# Editing a nanobody against a Ryr domain protein

One glutamate stands out on this target, a ryanodine receptor Ryr domain-containing protein from Hyphomonadaceae: the starting nanobody wraps a stretch of CDR2 backbone around it. Every structure here, and every gain or loss in binding, is a computed estimate rather than a measurement.

Target sequence: MDDAKLTAIARTVHEAMRGWVKAHDGTATPAWANAPKWMKDSSRESVLFAINNPDAPHSAQHDQWMEQKKRDGWTFGKTKDADKKTHPMLIPYDELPEFEQRKDAIVKALALSLSKPL

Starting nanobody: QVQLQESGGGLVQPGGSLRLSCAASGDSFDRLMMGWYRQAPGHQRELVAVKLRRSFAAYTESVKGRFTISRDNARKMVYLQMNSLKPEDTAVYYCNAVRMTSRWSDSPPEEYWGQGTQVTVSS

Numbering is sequential along each chain, not an antibody scheme. All edits are in the nanobody, and each variant is compared with the baseline, the best design so far. Its edits carry forward only if it beats that baseline.

## R53S, R54A, S55D and P109V

When these edits are introduced, the predicted complex is much weaker. In the baseline, CDR2 residues 53–55 hydrogen-bond through their backbone to the target's E95, while CDR3's P109 touches target P88. The variant cannot be placed reliably, so no single edit can be blamed.

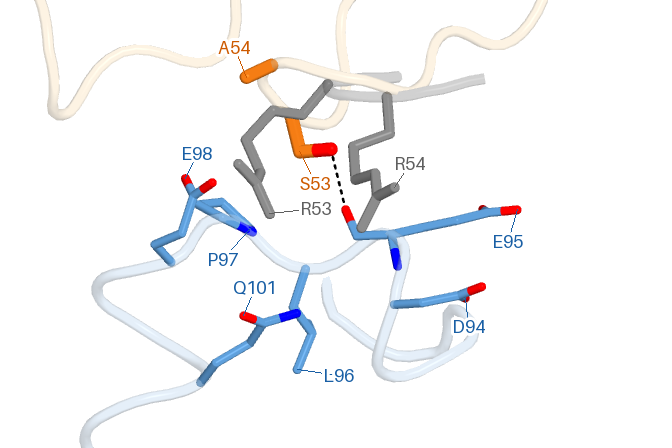
R53S and R54A near target D94, E95 and L96, with old side chains gray, new ones orange and target residues blue. These views use one predicted model apiece and draw its polar contacts as dashes; the text goes by what most predictions agree on, which may be fewer bonds.

## R54N and S102V

This variant is predicted to bind worse. R54 rests against target D94, and CDR3's S102 hydrogen-bonds to target E100 and K103. Valine has no hydroxyl for those bonds, a plausible cost, although the new pose is too uncertain to confirm it.

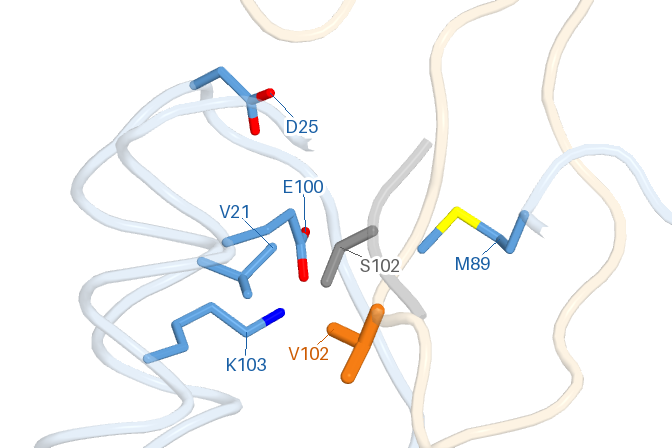
S102V near target V21, E100 and K103.

## R103F and D106F

With these CDR3 edits, predicted affinity decreases. The nanobody's R103 lies against target W65 and M89, hydrogen-bonds to H62, and forms salt bridges with E100 and D104. Phenylalanine trades all that for a contact with target S42. F106 extends its reach from target P30 to P36 and M39, apparently too little to compensate.

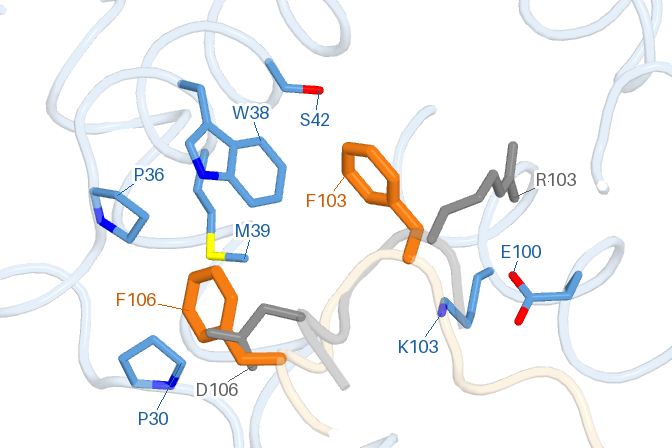
R103F and D106F with target P30, M39, S42 and E100.

## D30N, F56N, R103K and S105A

With these in place, the modelled complex is far weaker and has no dependable pose. The edits remove F56's ring from beside target E95 and alter S105, which bonds to target A28's backbone; D30 is peripheral. Lysine keeps R103's charge but lacks its branched hydrogen-bonding head, which may matter.

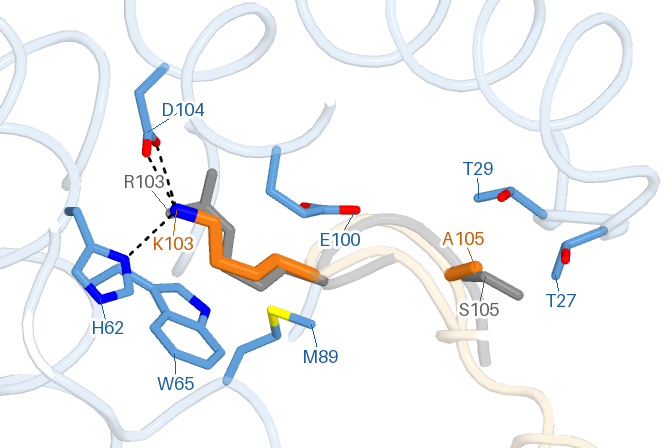
R103K and S105A with target T29, H62, E100 and D104.

## D30N and E111L

The variant is expected to bind worse. CDR1's D30 only grazes target P97 and E98, whereas CDR3's E111 forms a salt bridge with target K78. Losing that charge pair is the likelier cause, but the variant's placement is unresolved.

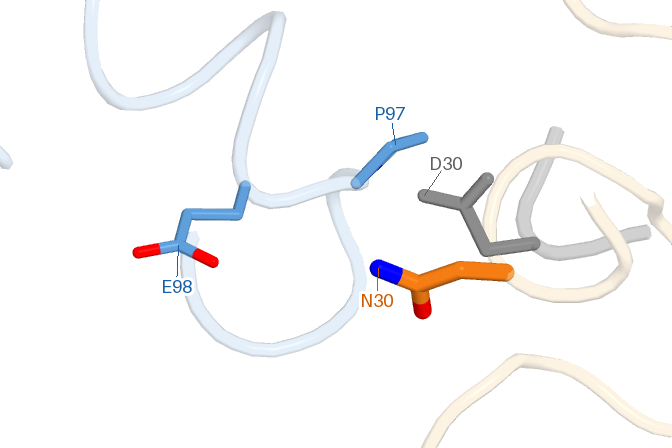
D30N beside target P97 and E98.

## S55G, V98E, S102D and R103Y

Given these edits, predicted affinity drops sharply. They disturb S55 at target E95, V98 at target K78, and the neighbouring S102 and R103 at target E100. Tyrosine cannot reproduce arginine's salt bridges, though no trustworthy pose emerges to separate the effects.

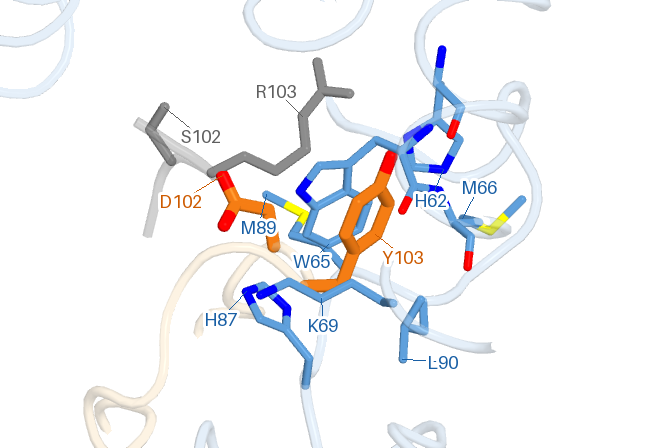
R103Y and S102D, laid onto the earlier design's pose, with target H62, W65 and M89.

## R31K, L52S, R53T and D106R

Once these are introduced, the computed complex is much weaker. In the baseline, R31 pairs with target D25, L52 touches I91 and E95, R53 bonds to the backbone of D94 and L96, and D106 meets P30. Shortening both CDR2 side chains may loosen that loop, but the variant's contacts cannot be established.

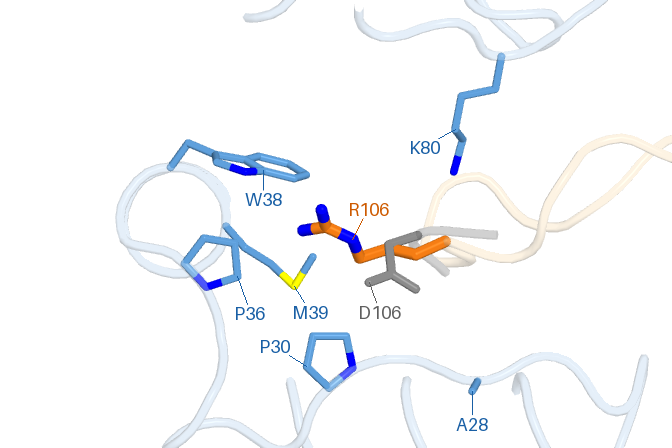
D106R near target P30, W38 and M39.

## A58K and M100L

This variant is predicted to bind better and becomes the baseline. CDR3's L100 keeps methionine's contacts with target P88, M89 and P97, while position 58 in CDR2 has no consistent partner before or after. The nanobody's Y37, R53 and R103 gain packing against target K78, L96 and E100, respectively. The less flexible leucine may seat better on this nonpolar patch, though neither edit is tested alone.

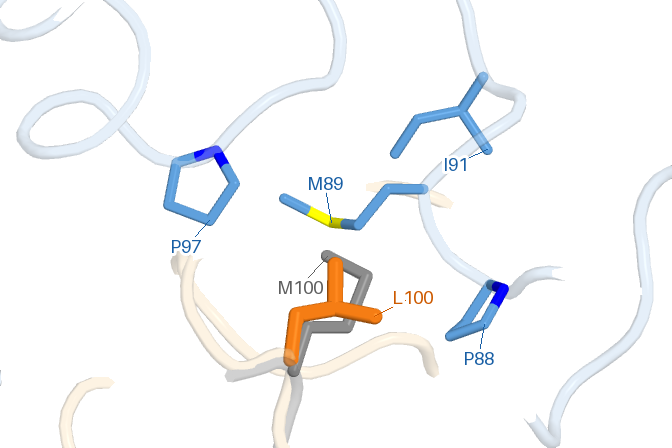
M100L against target P88, M89 and P97.

## S55F and S102P

With this pair, expected affinity falls steeply, and the pose becomes uncertain. S55 bonds to target E95, and S102 contacts target V21 and E100. A bulky ring could crowd CDR2, while proline removes a hydroxyl and constrains CDR3.

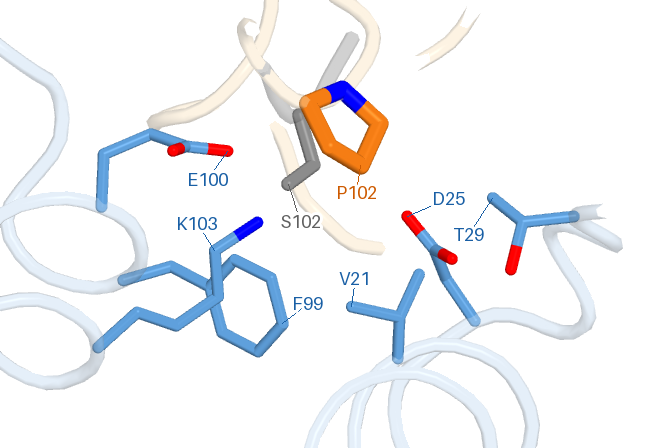
S102P near target V21, D25 and E100.

## L52S, R53H, R99K and L100R

When these are made together, the predicted complex is far weaker. Besides changing CDR2 around target E95, they alter R99, which forms a salt bridge with target D25. They also replace L100 with a charged side chain at the nonpolar target patch of P88, M89 and P97. That looks unfavorable, but there is no reliable pose to check.

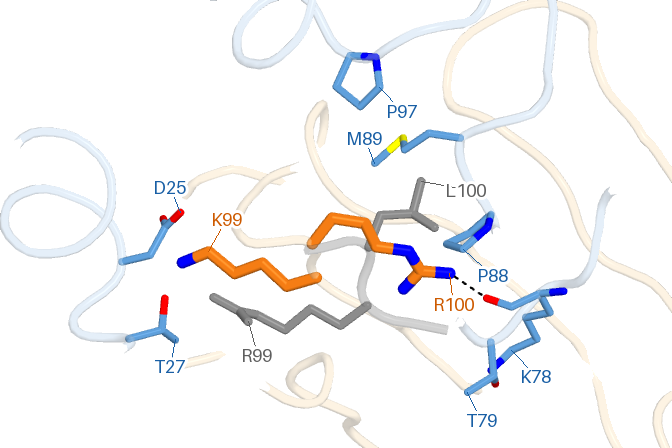
L100R and R99K with target D25, P88, M89 and P97.

## L100M, R103Y, S107G and P109G

The variant is modelled as binding much worse. Y103 still touches target W65 and M89 and hydrogen-bonds to D104, but the salt bridges and the H62 bond disappear. M100 retains only target P97, and the glycines give up what were faint contacts. The nanobody's S102 and W104 lose contacts too, suggesting that CDR3 loosens as a whole.

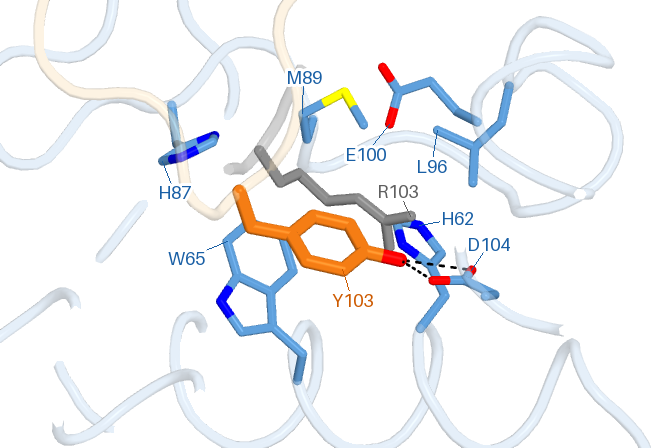
R103Y among target H62, W65, E100 and D104.

## R53K and S55D

With these CDR2 edits, predicted affinity increases, and both carry forward. Both positions keep their backbone bonds to target E95. K53 still bonds to target L96's backbone but gives up D94 and Q101. The nanobody's F56 gains target I91, while R103 and W104 shed some contacts, so the contacts do not clearly explain the gain. S55D also appeared in the first variant: a losing combination does not condemn each member.

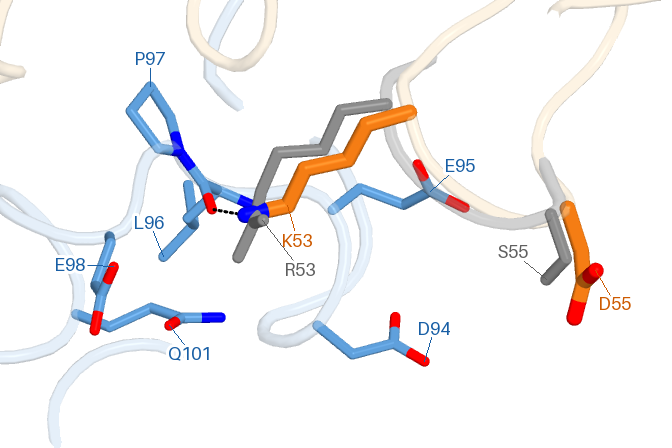
R53K and S55D beside target D94, E95 and L96.

## L52D, V98H, S102A and S107D

After these edits, the computed complex is much weaker and cannot be positioned with confidence. L52D puts an acid where leucine touched target I91 and E95, and S102A removes the hydroxyl near target E100 and K103. Either could hurt, as could changing V98 at target K78 or S107 at target T27.

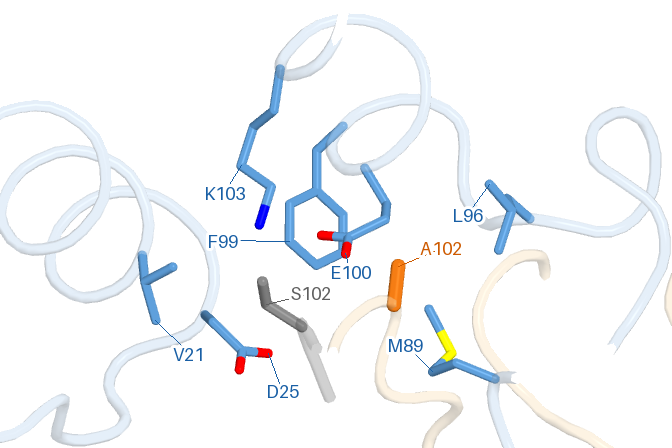
S102A, laid onto the earlier design's pose, near target V21, E100 and K103.

## K53R and E111Q

This variant is expected to bind worse. R53 regains its bond to target D94's backbone, but F56 loses target I91 and D30 loses its bond to target E98. Q111 replaces the salt bridge to target K78 with a hydrogen bond and packing. Either the reversion or the lost charge could be responsible.

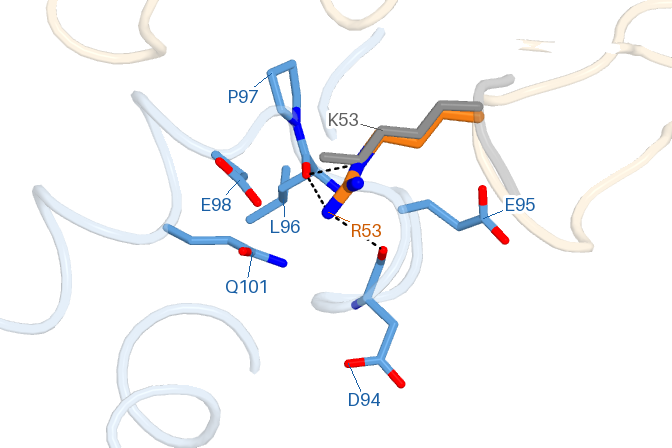
K53R beside target D94, E95 and L96.

## R31N, S102D, S107E and P109F

With these edits, predicted affinity rises greatly, giving a new baseline. Where P109 barely reached the target, F109 lies against K80, H87, P88 and M89. E107 leaves target T27 for a backbone hydrogen bond with K80. D102 keeps target V21 and forms a salt bridge with K103, despite sitting near the like-charged E100. N31 gives up the salt bridge to target D25. The added aromatic surface and new charge pair plausibly outweigh the losses, though credit belongs to the set.

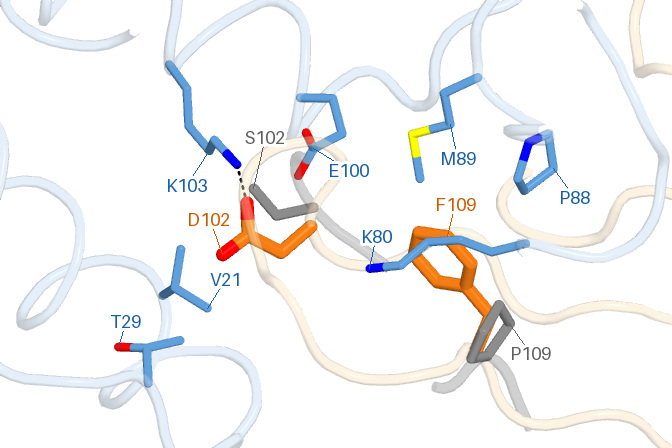
S102D and P109F with target K80, P88, E100 and K103.

## M33L, L52A, V98L and D106P

When these are introduced, the modelled complex is tighter, and they are kept. L33 holds target F76 and K78 but loses P88, which L98 picks up as it leaves K78. A52 keeps target E95 and releases I91. P106 touches target P30 and M39 instead of W38 and M39, perhaps suiting that nonpolar surface better than aspartate. The nanobody's D30 also regains its bond to target E98.

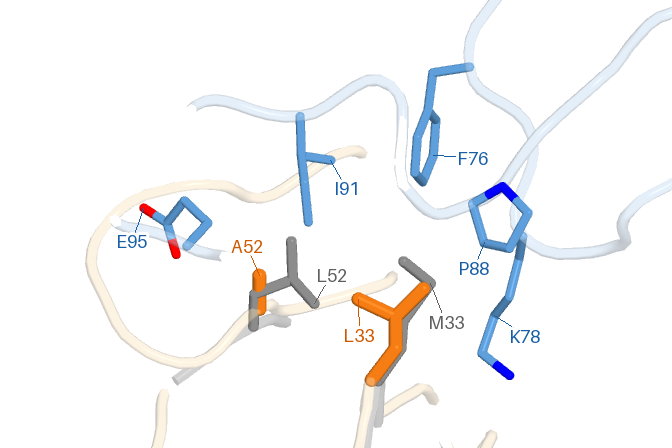
M33L and L52A near target F76, K78, I91 and E95.

## What this target wants

The last variant is the best overall, with a confidently modelled interface and far better predicted binding than the start.

Final nanobody: QVQLQESGGGLVQPGGSLRLSCAASGDSFDNLLMGWYRQAPGHQRELVAVKAKRDFAKYTESVKGRFTISRDNARKMVYLQMNSLKPEDTAVYYCNALRLTDRWSPEPFEEYWGQGTQVTVSS

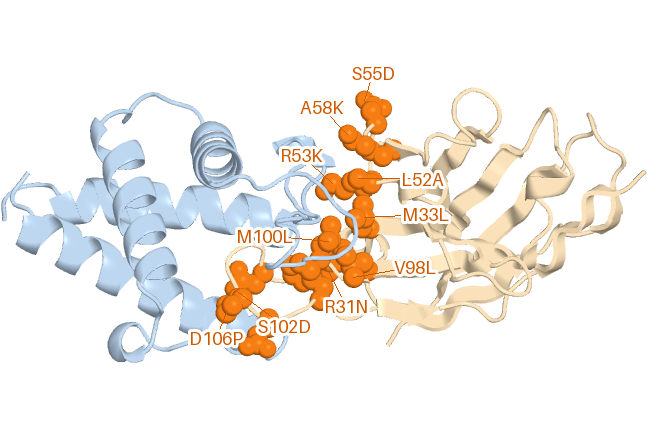
The whole final complex, with the target pale blue, the nanobody pale orange and side chains that differ from the start as orange spheres.

The predictions favor arginine at nanobody position 103, where it bridges target E100 and D104 and lies against W65 and M89. Every variant replacing it fares worse, although none changes it alone. Beside it, W104, never edited, covers target M17, W65 and V107. Position 102 is best served by a small polar or acidic side chain facing target K103.

They also favor CDR2 backbone bonds from positions 53–56 to target E95, with a long basic side chain at 53 and phenylalanine at 56. Around target P88 and M89, the preferred side chains are hydrophobic: leucines at nanobody positions 98 and 100, and phenylalanine at 109. The nanobody's L33 and framework residues Y37 and L47 cover target K78, and neither variant that neutralizes E111 improves.

The changes to avoid, on these predictions, are replacing R103, placing polar residues at 52, adding charge at 100, shortening 53, and making 102 nonpolar. Since edits always come in groups, each of these preferences is an inference.